The target was a bacterial cyclase: MVRMFVRHKVNDYAAWRKAYDDFEATRASLGASGHGVFRAADDPNDVTAWHDFDSLEKAQAFAGSDELRDAMGNAGVASPPDIWFTNPA

The starting design was a 78-residue minibinder: MIYEIEVEDEDGNIITLEFDDDSDTRRASSENGKVVSFWHFPIEGFLAFVVLYKDNDGNLRTLSFEIPEEELEEYRVQ

Computed backbone of the complex, before any changes:
């Protein structure tokens, strides 16, 4: 199991959150499971989310997918995302 | 249009990204690392990039940056 994290700024959290929630079925079809969404304590438009994958290869395929790129472009993401991958400790 | 962008990673290695904004064609290379994937998408006024690569030690890393849309022509390859 690999956990992928994504962090970026958003223009409007409510609008971004709706688009994020609407993307759930597509995320699941690409192998994503689970989720967490967090807003930075000192900047509520600085958003971090995570999703789990069965393997690093699947997580990488999702991170580079056209579906994610299009969703990011449509959701009001306001900064280049930071993306990183973790193993269970 | 075909664009070419060079960016330096945290170890000082040059990563070269080549992409066509009219198609899904994307190519990448690195002096000492291996680019695994990169993508770009529009942000208001900018083209944002994320590069997923392996460093010299084999560790997976990411590099994110943006280029103002009005400056993109400077990277065009004939």
């Amino acid at each position: 199991m690999v956990r992928m994290f994504v962090r970026h700024k958003v223009n409007d959290y409510a609008a971004w959150r709706k688009a994020y929630d609407d993307f759930e079925a597509t995320r699941a079809s690409l192998g994503a499971s689970g989720h967490g969404v967090f807003r930075a304590a000192d900047d509520p438009n600085d958003v971090t989310a995570w999703h789990d994958f069965d393997s690093l290869e699947k997580a990488q395929a999702f991170a580079g997918s056209d579906e994610l790129r299009d969703a990011m472009g449509n959701a009001g993401v306001a900064s280049p995302p930071d993306i990183w991958f973790t193993n269970p400790a | 249009m075909i664009y070419e962008i060079e960016v330096e990673d945290e170890d000082g290695n040059i990563i070269t990204l080549e992409f066509d904004d009219d198609s899904d064609t994307r190519r990448a290379s690195s002096e000492n690392g291996k680019v695994v994937s990169f993508w770009h998408f529009p942000i208001e006024g900018f083209l944002a990039f994320v590069v997923l690569y392996k460093d010299n030690d084999g560790n997976l890393r990411t590099l994110s940056f943006e280029i103002p849309e009005e400056e993109l022509e400077e990277y065009r390859v004939q």

The site had three parts: a helical stretch from Leu56 to Gly73, a loop from Val77 to Pro81, and a strand carrying Ile83 and Phe85. The binder laid a β-sheet across them. Its Trp39 and Phe41 rested against the helical part, its Ala48 and Val50 met the target's Pro80 and Pro81, and its Thr62 and Ser64 hydrogen-bonded to the target backbone. All structures and outcomes here were computed by a prediction model, not measured, and real binding may differ.

Each variant introduced binder mutations into the current lead, the best design up to that point.

## Variant 1

Mutating Trp39 to Asn, Phe41 to Tyr and Val50 to Asp was predicted to be severely damaging. The original residues had covered the target's Ala63, Gly64, Arg69, Met72 and Pro81, whereas the variant could not be placed reliably. Polar and charged groups probably suited this largely nonpolar patch poorly.

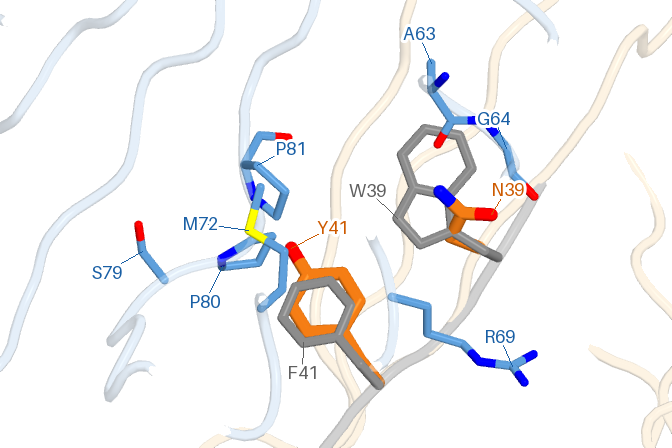
Trp39 to Asn and Phe41 to Tyr, overlaid on the earlier pose near target Ala63, Arg69, Met72 and Pro81, with old side chains gray, new ones orange and target residues blue. Each close-up shows one of several predicted models, with close polar atoms joined by dashes; some don't hold up in repeat predictions, and the text doesn't count them.

## Variant 2

Val36 to Asn, His40 to Ala and Glu66 to Phe together were modelled as highly damaging. No dependable complex emerged, although only Glu66 had made substantial contact, with the target's Pro80. Asn and Ala favor strands less than the residues they replaced, so the sheet itself may have suffered.

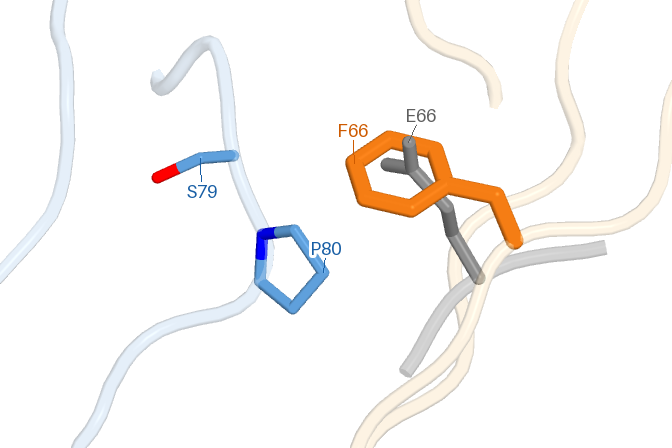
Glu66 to Phe beside target Ser79 and Pro80.

## Variant 3

His40 to Tyr was predicted to be strongly advantageous, and this variant became the current lead. Both residues merely grazed the target's Arg69, so direct contact did not explain the gain. Binder Trp39, however, now reached target Leu68, while binder Leu52 shifted from target Phe85 to Ala63. Tyrosine suits β-strands and may have steadied the one carrying Trp39.

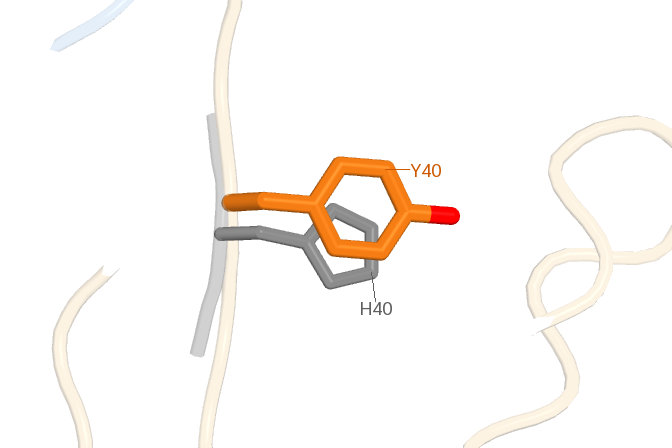
His40 to Tyr, with no target residue near enough to draw.

## Variant 4

The prediction for Ser37 to Lys with Glu66 to Lys was severely damaging. Position 37 stayed marginal, and position 66 still lay against the target's Pro80. Binder Trp39 lost its hydrogen bond to the target's Ala63 backbone and its contacts with Leu68 and Met72. That disturbance probably outweighed the packing gained elsewhere, but neither lysine could be blamed individually.

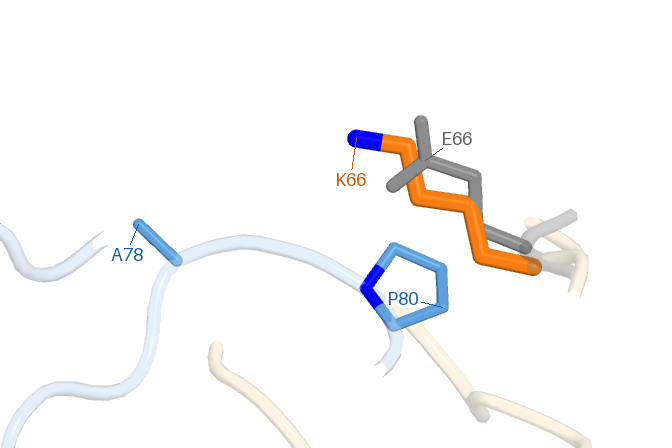
Glu66 to Lys near target Ala78 and Pro80.

## Variant 5

Arg26 to Gly, Ser37 to Thr and Phe41 to Leu were predicted to be tolerated, with no net benefit, so the current lead stood. Salt bridges to the target's Asp66 and Arg69 disappeared. Leu41 kept contact with target Arg69, Met72 and Gly73 but fell short of Val77 and Pro81, the latter now touched by binder Trp39. Nonpolar coverage seemed to matter more here than charge pairing.

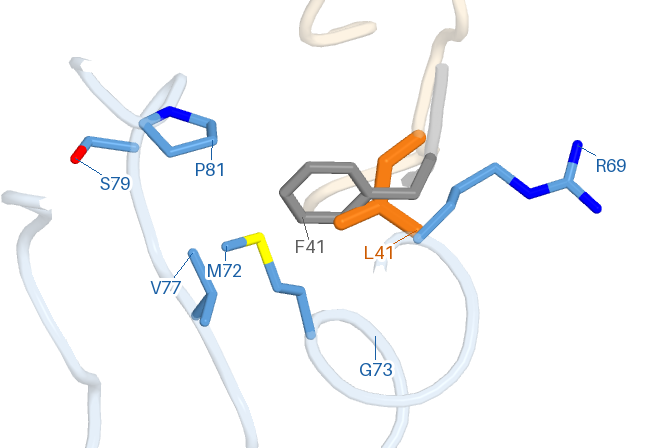
Phe41 to Leu among target Arg69, Met72, Gly73, Val77 and Pro81.

## Variant 6

Combining Glu8 to Leu, Ile43 to Thr and Leu52 to Ile was computed to be advantageous, and all three were carried forward. Ile43 had leaned on the target's Ala78 and Ser79. Threonine, also branched but bearing a hydroxyl, kept the Ala78 contact and hydrogen-bonded to the Val77 backbone.

Nearby, binder Glu44 gained a hydrogen bond to target Asn11 and contact with Ala78, and binder Phe46 met target Ser79. Position 8 remained outside the interface and position 52 still touched target Ala63, making a closer fit to the loop the likeliest explanation, though no mutation was tested alone.

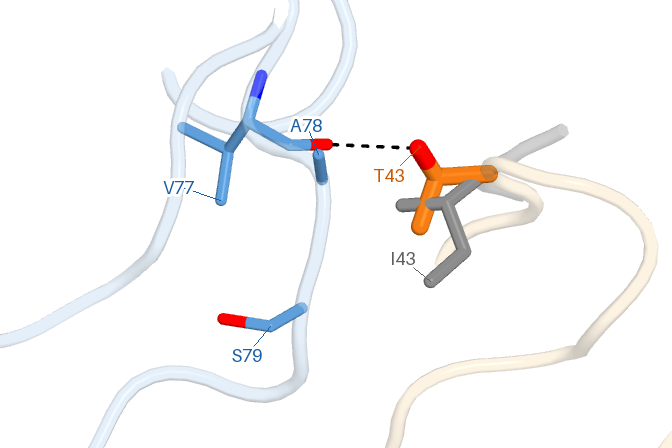
Ile43 to Thr beside target Val77, Ala78 and Ser79.

## Variant 7

Thr43 to Gly was predicted to be highly damaging. Glycine kept neither the bond to the target's Val77 nor the contact with Ala78, and binder Glu44 and Tyr40 lost hydrogen bonds to target Asn11 and Arg69. Lacking a side chain, glycine also frees the backbone, which may explain why the losses spread.

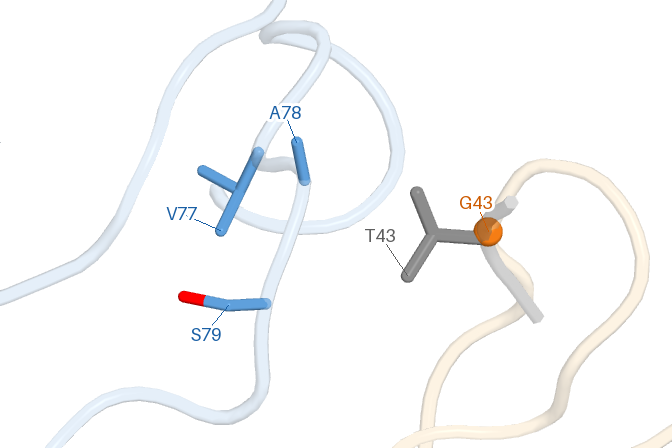
Thr43 to Gly beside target Val77, Ala78 and Ser79.

## Variant 8

Val35 to Pro with Glu66 to Lys came out as advantageous in the prediction, and both joined the current lead. The contacts offered no clear reason: position 35 had no lasting partner, and Lys66 rested on the target's Pro80 as glutamate had. Proline may have stiffened its binder loop. Lys66 had also appeared in variant 4, suggesting that the damage there came from Lys37 or depended on context.

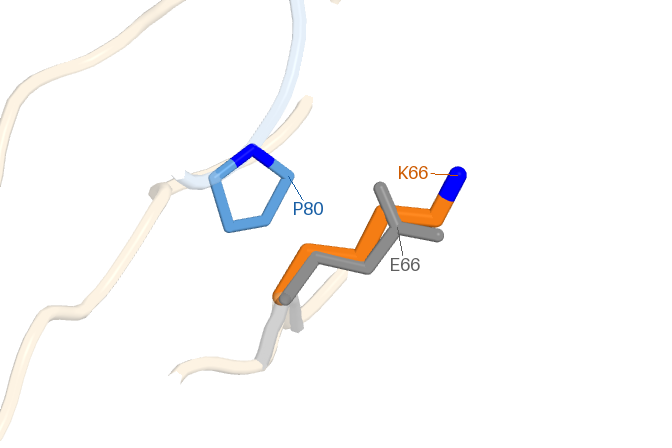
Glu66 to Lys against target Pro80.

## Variant 9

Tyr40 to Trp plus Ala48 to Met was predicted to be damaging. Trp40 still only brushed the target's Arg69. Met48 extended beyond target Pro80 to Ser79, while binder Thr43, Glu44 and Phe46 lost packing against that same loop. The longer methionine may have crowded its neighbors away.

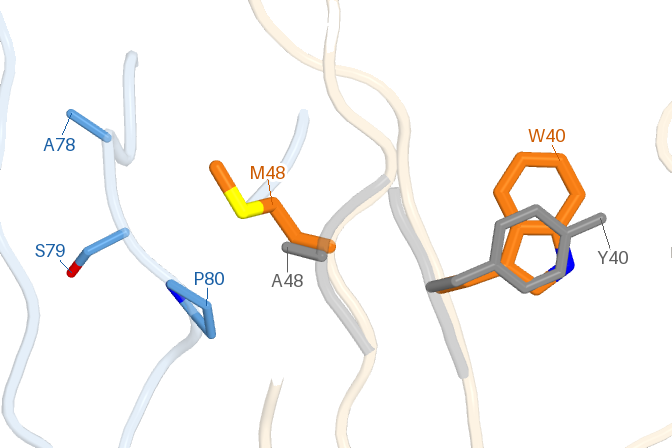
Ala48 to Met and Tyr40 to Trp, with target Ala78, Ser79 and Pro80.

## Variant 10

Phe49 to Tyr, Leu60 to Ile and Lys66 to Arg were modelled as strongly damaging. Each position kept its partners: the target's Leu56, Gln60 and Phe85 for Ile60, and its Pro80 for Arg66 and, faintly, Tyr49. The contacts left the result unexplained. Even conservative mutations change side-chain shape and may alter how a sheet packs.

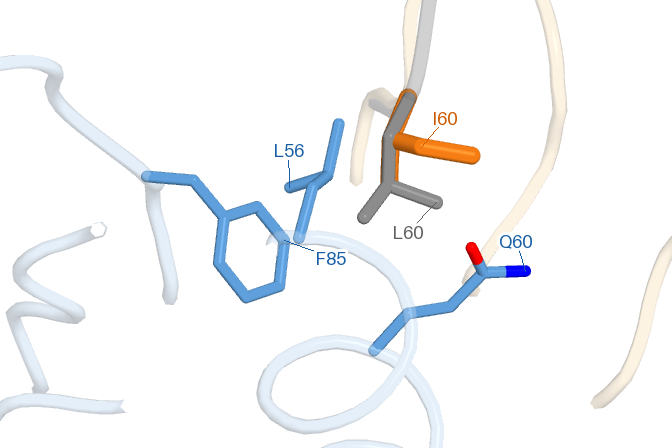
Leu60 to Ile against target Leu56, Gln60 and Phe85.

## Variant 11

For Arg26 to Glu, Phe41 to Met and Phe46 to Ala, the predicted effect was severely damaging. The salt bridges to the target's Asp66 and Arg69 vanished, Met41 missed target Gly73 and Pro81, and Ala46 no longer covered target Ser79 and Pro80. Binder Thr43 also released the loop. Since variant 5 had tolerated losing both bridges and the ring at 41, the weakened loop contacts were the more plausible cause.

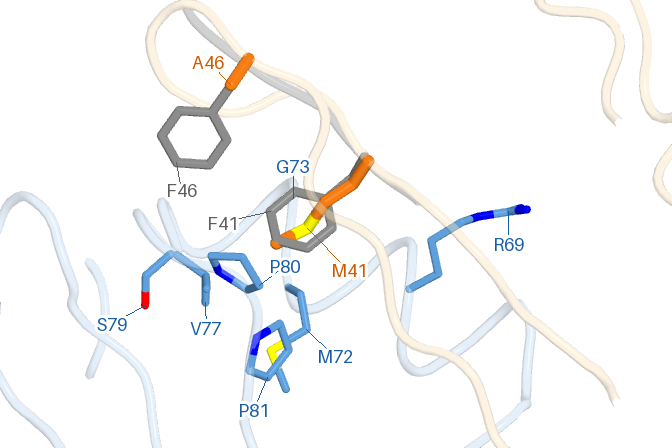
Phe41 to Met and Phe46 to Ala near target Met72, Val77, Ser79, Pro80 and Pro81.

## Variant 12

Phe41 to Gly, Glu44 to Asp and Phe65 to Arg were predicted to be highly damaging. The binder's placement became uncertain. Glycine removed the ring that had spanned the target's Met72, Gly73, Val77 and Pro81, and aspartate shortened the side chain that had reached its Asn11. Binder Phe65 had scarcely met the target and may instead have supported the fold.

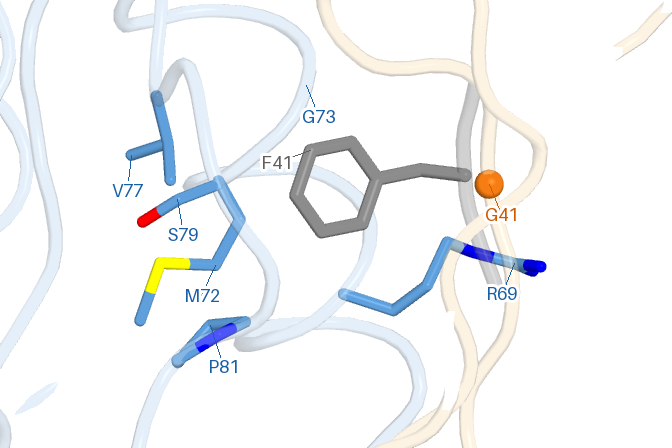
Phe41 to Gly, overlaid on the earlier pose near target Met72, Gly73, Val77 and Pro81.

## Variant 13

On its own, Ser64 to Phe was computed to be severely damaging. Serine had sat against the target's Pro80 and hydrogen-bonded to the Pro81 backbone, but with phenylalanine no reliable arrangement was found. A bulky ring without a hydroxyl probably could not fit so close to the target's main chain.

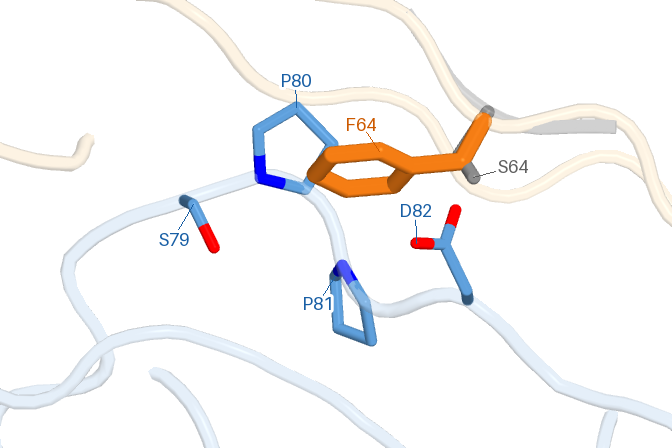
Ser64 to Phe, overlaid on the earlier pose near target Pro80, Pro81 and Asp82.

## Variant 14

Val50 to Ser was predicted to be strongly damaging. Valine had pressed against the target's Pro81, and without it the complex could not be modelled with confidence. Proline's ring is a hydrocarbon surface that likely needed a nonpolar partner, a reading consistent with Asp50 in variant 1.

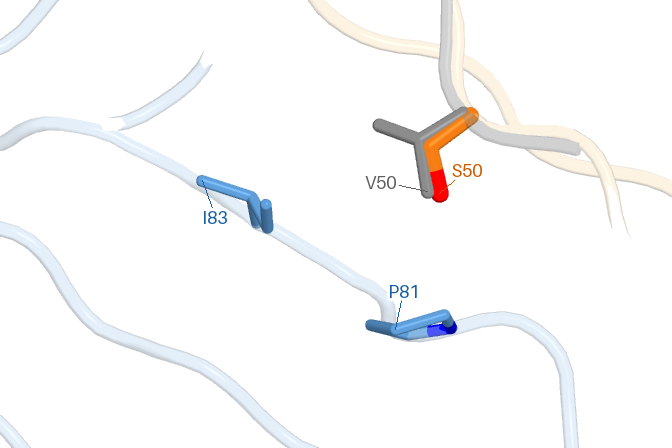
Val50 to Ser, overlaid on the earlier pose near target Pro81 and Ile83.

## Variant 15

Together, Thr25 to Asp, Lys34 to Gly and Phe46 to Asp were highly damaging in the model. Only Phe46 had steadily engaged the target, at Ser79 and Pro80, and aspartate did not replace it. Binder Thr43 and Glu44 also lost their hydrogen bonds. As in variant 11, the ring may have helped hold its neighbors against the loop.

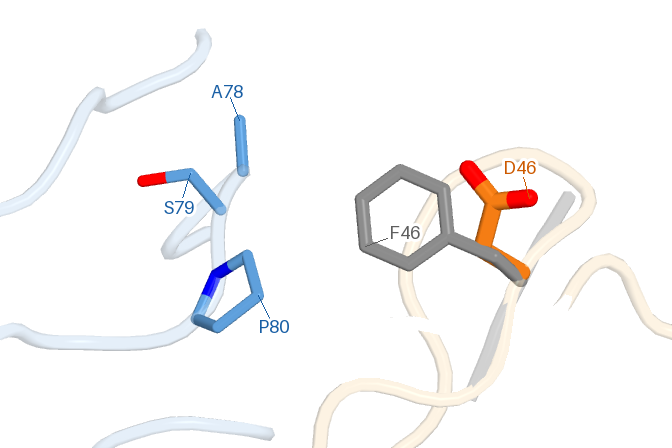
Phe46 to Asp beside target Ala78, Ser79 and Pro80.

## Variant 16

Reverting Tyr40 to His was predicted to be damaging, so tyrosine stayed. Contact with the target's Arg69 remained faint, and binder Thr43 even gained packing on target Val77. This agreed with variant 3 and again suggested an indirect role for tyrosine.

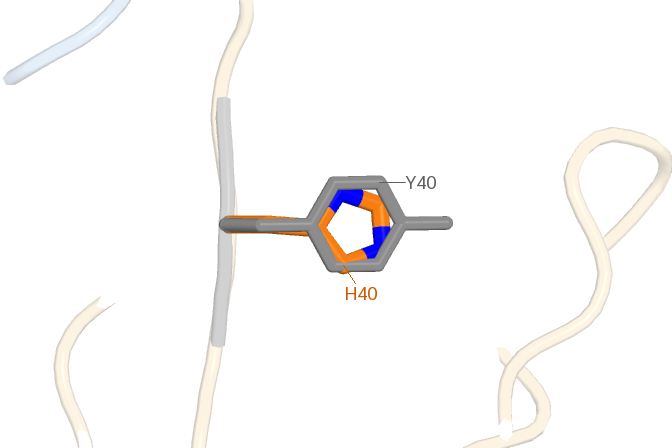
Tyr40 to His, with no target residue near enough to draw.

## The resulting design

The best design was variant 8, predicted to be far better than the start: MIYEIEVLDEDGNIITLEFDDDSDTRRASSENGKPVSFWYFPTEGFLAFVVIYKDNDGNLRTLSFKIPEEELEEYRVQ

It carried Glu8 to Leu, Val35 to Pro, His40 to Tyr, Ile43 to Thr, Leu52 to Ile and Glu66 to Lys.

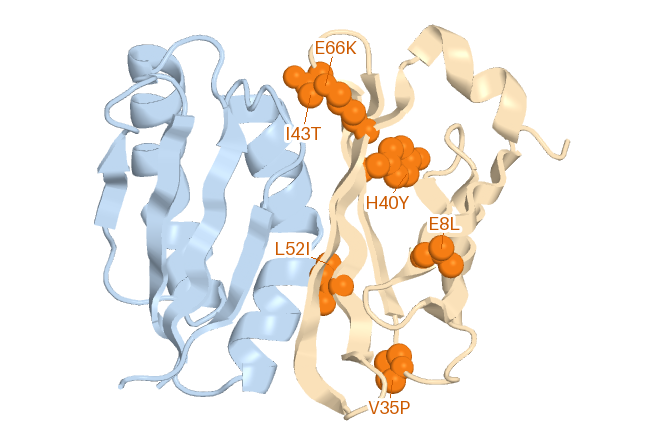
The final complex, with the target pale blue, the binder pale orange and side chains differing from the start as orange spheres.

## What this target wanted

The predictions favored large nonpolar side chains at binder positions 39 and 41, against the helical surface around the target's Met72. Leucine was tolerated at 41 in one combination, and tyrosine was preferred at 40 despite little contact. Binder Leu60 covered target Leu56 and Phe85.

Along the target's loop, they favored an aromatic ring at binder position 46, a small residue at 48 and a nonpolar one at 50. Compact hydroxyl-bearing residues at 43, 62 and 64 suited the target backbone at Val77, Ile83 and Pro81 respectively, and binder Glu44 reached target Asn11. The salt bridges from binder Asp24 and Arg26 appeared less important.

The predictions argued most directly against glycine at 43, serine at 50 and a bulky ring at 64. Combined mutations also cautioned against stripping the nonpolar bulk from 39, 41 or 46, enlarging 48, or placing lysine at 37.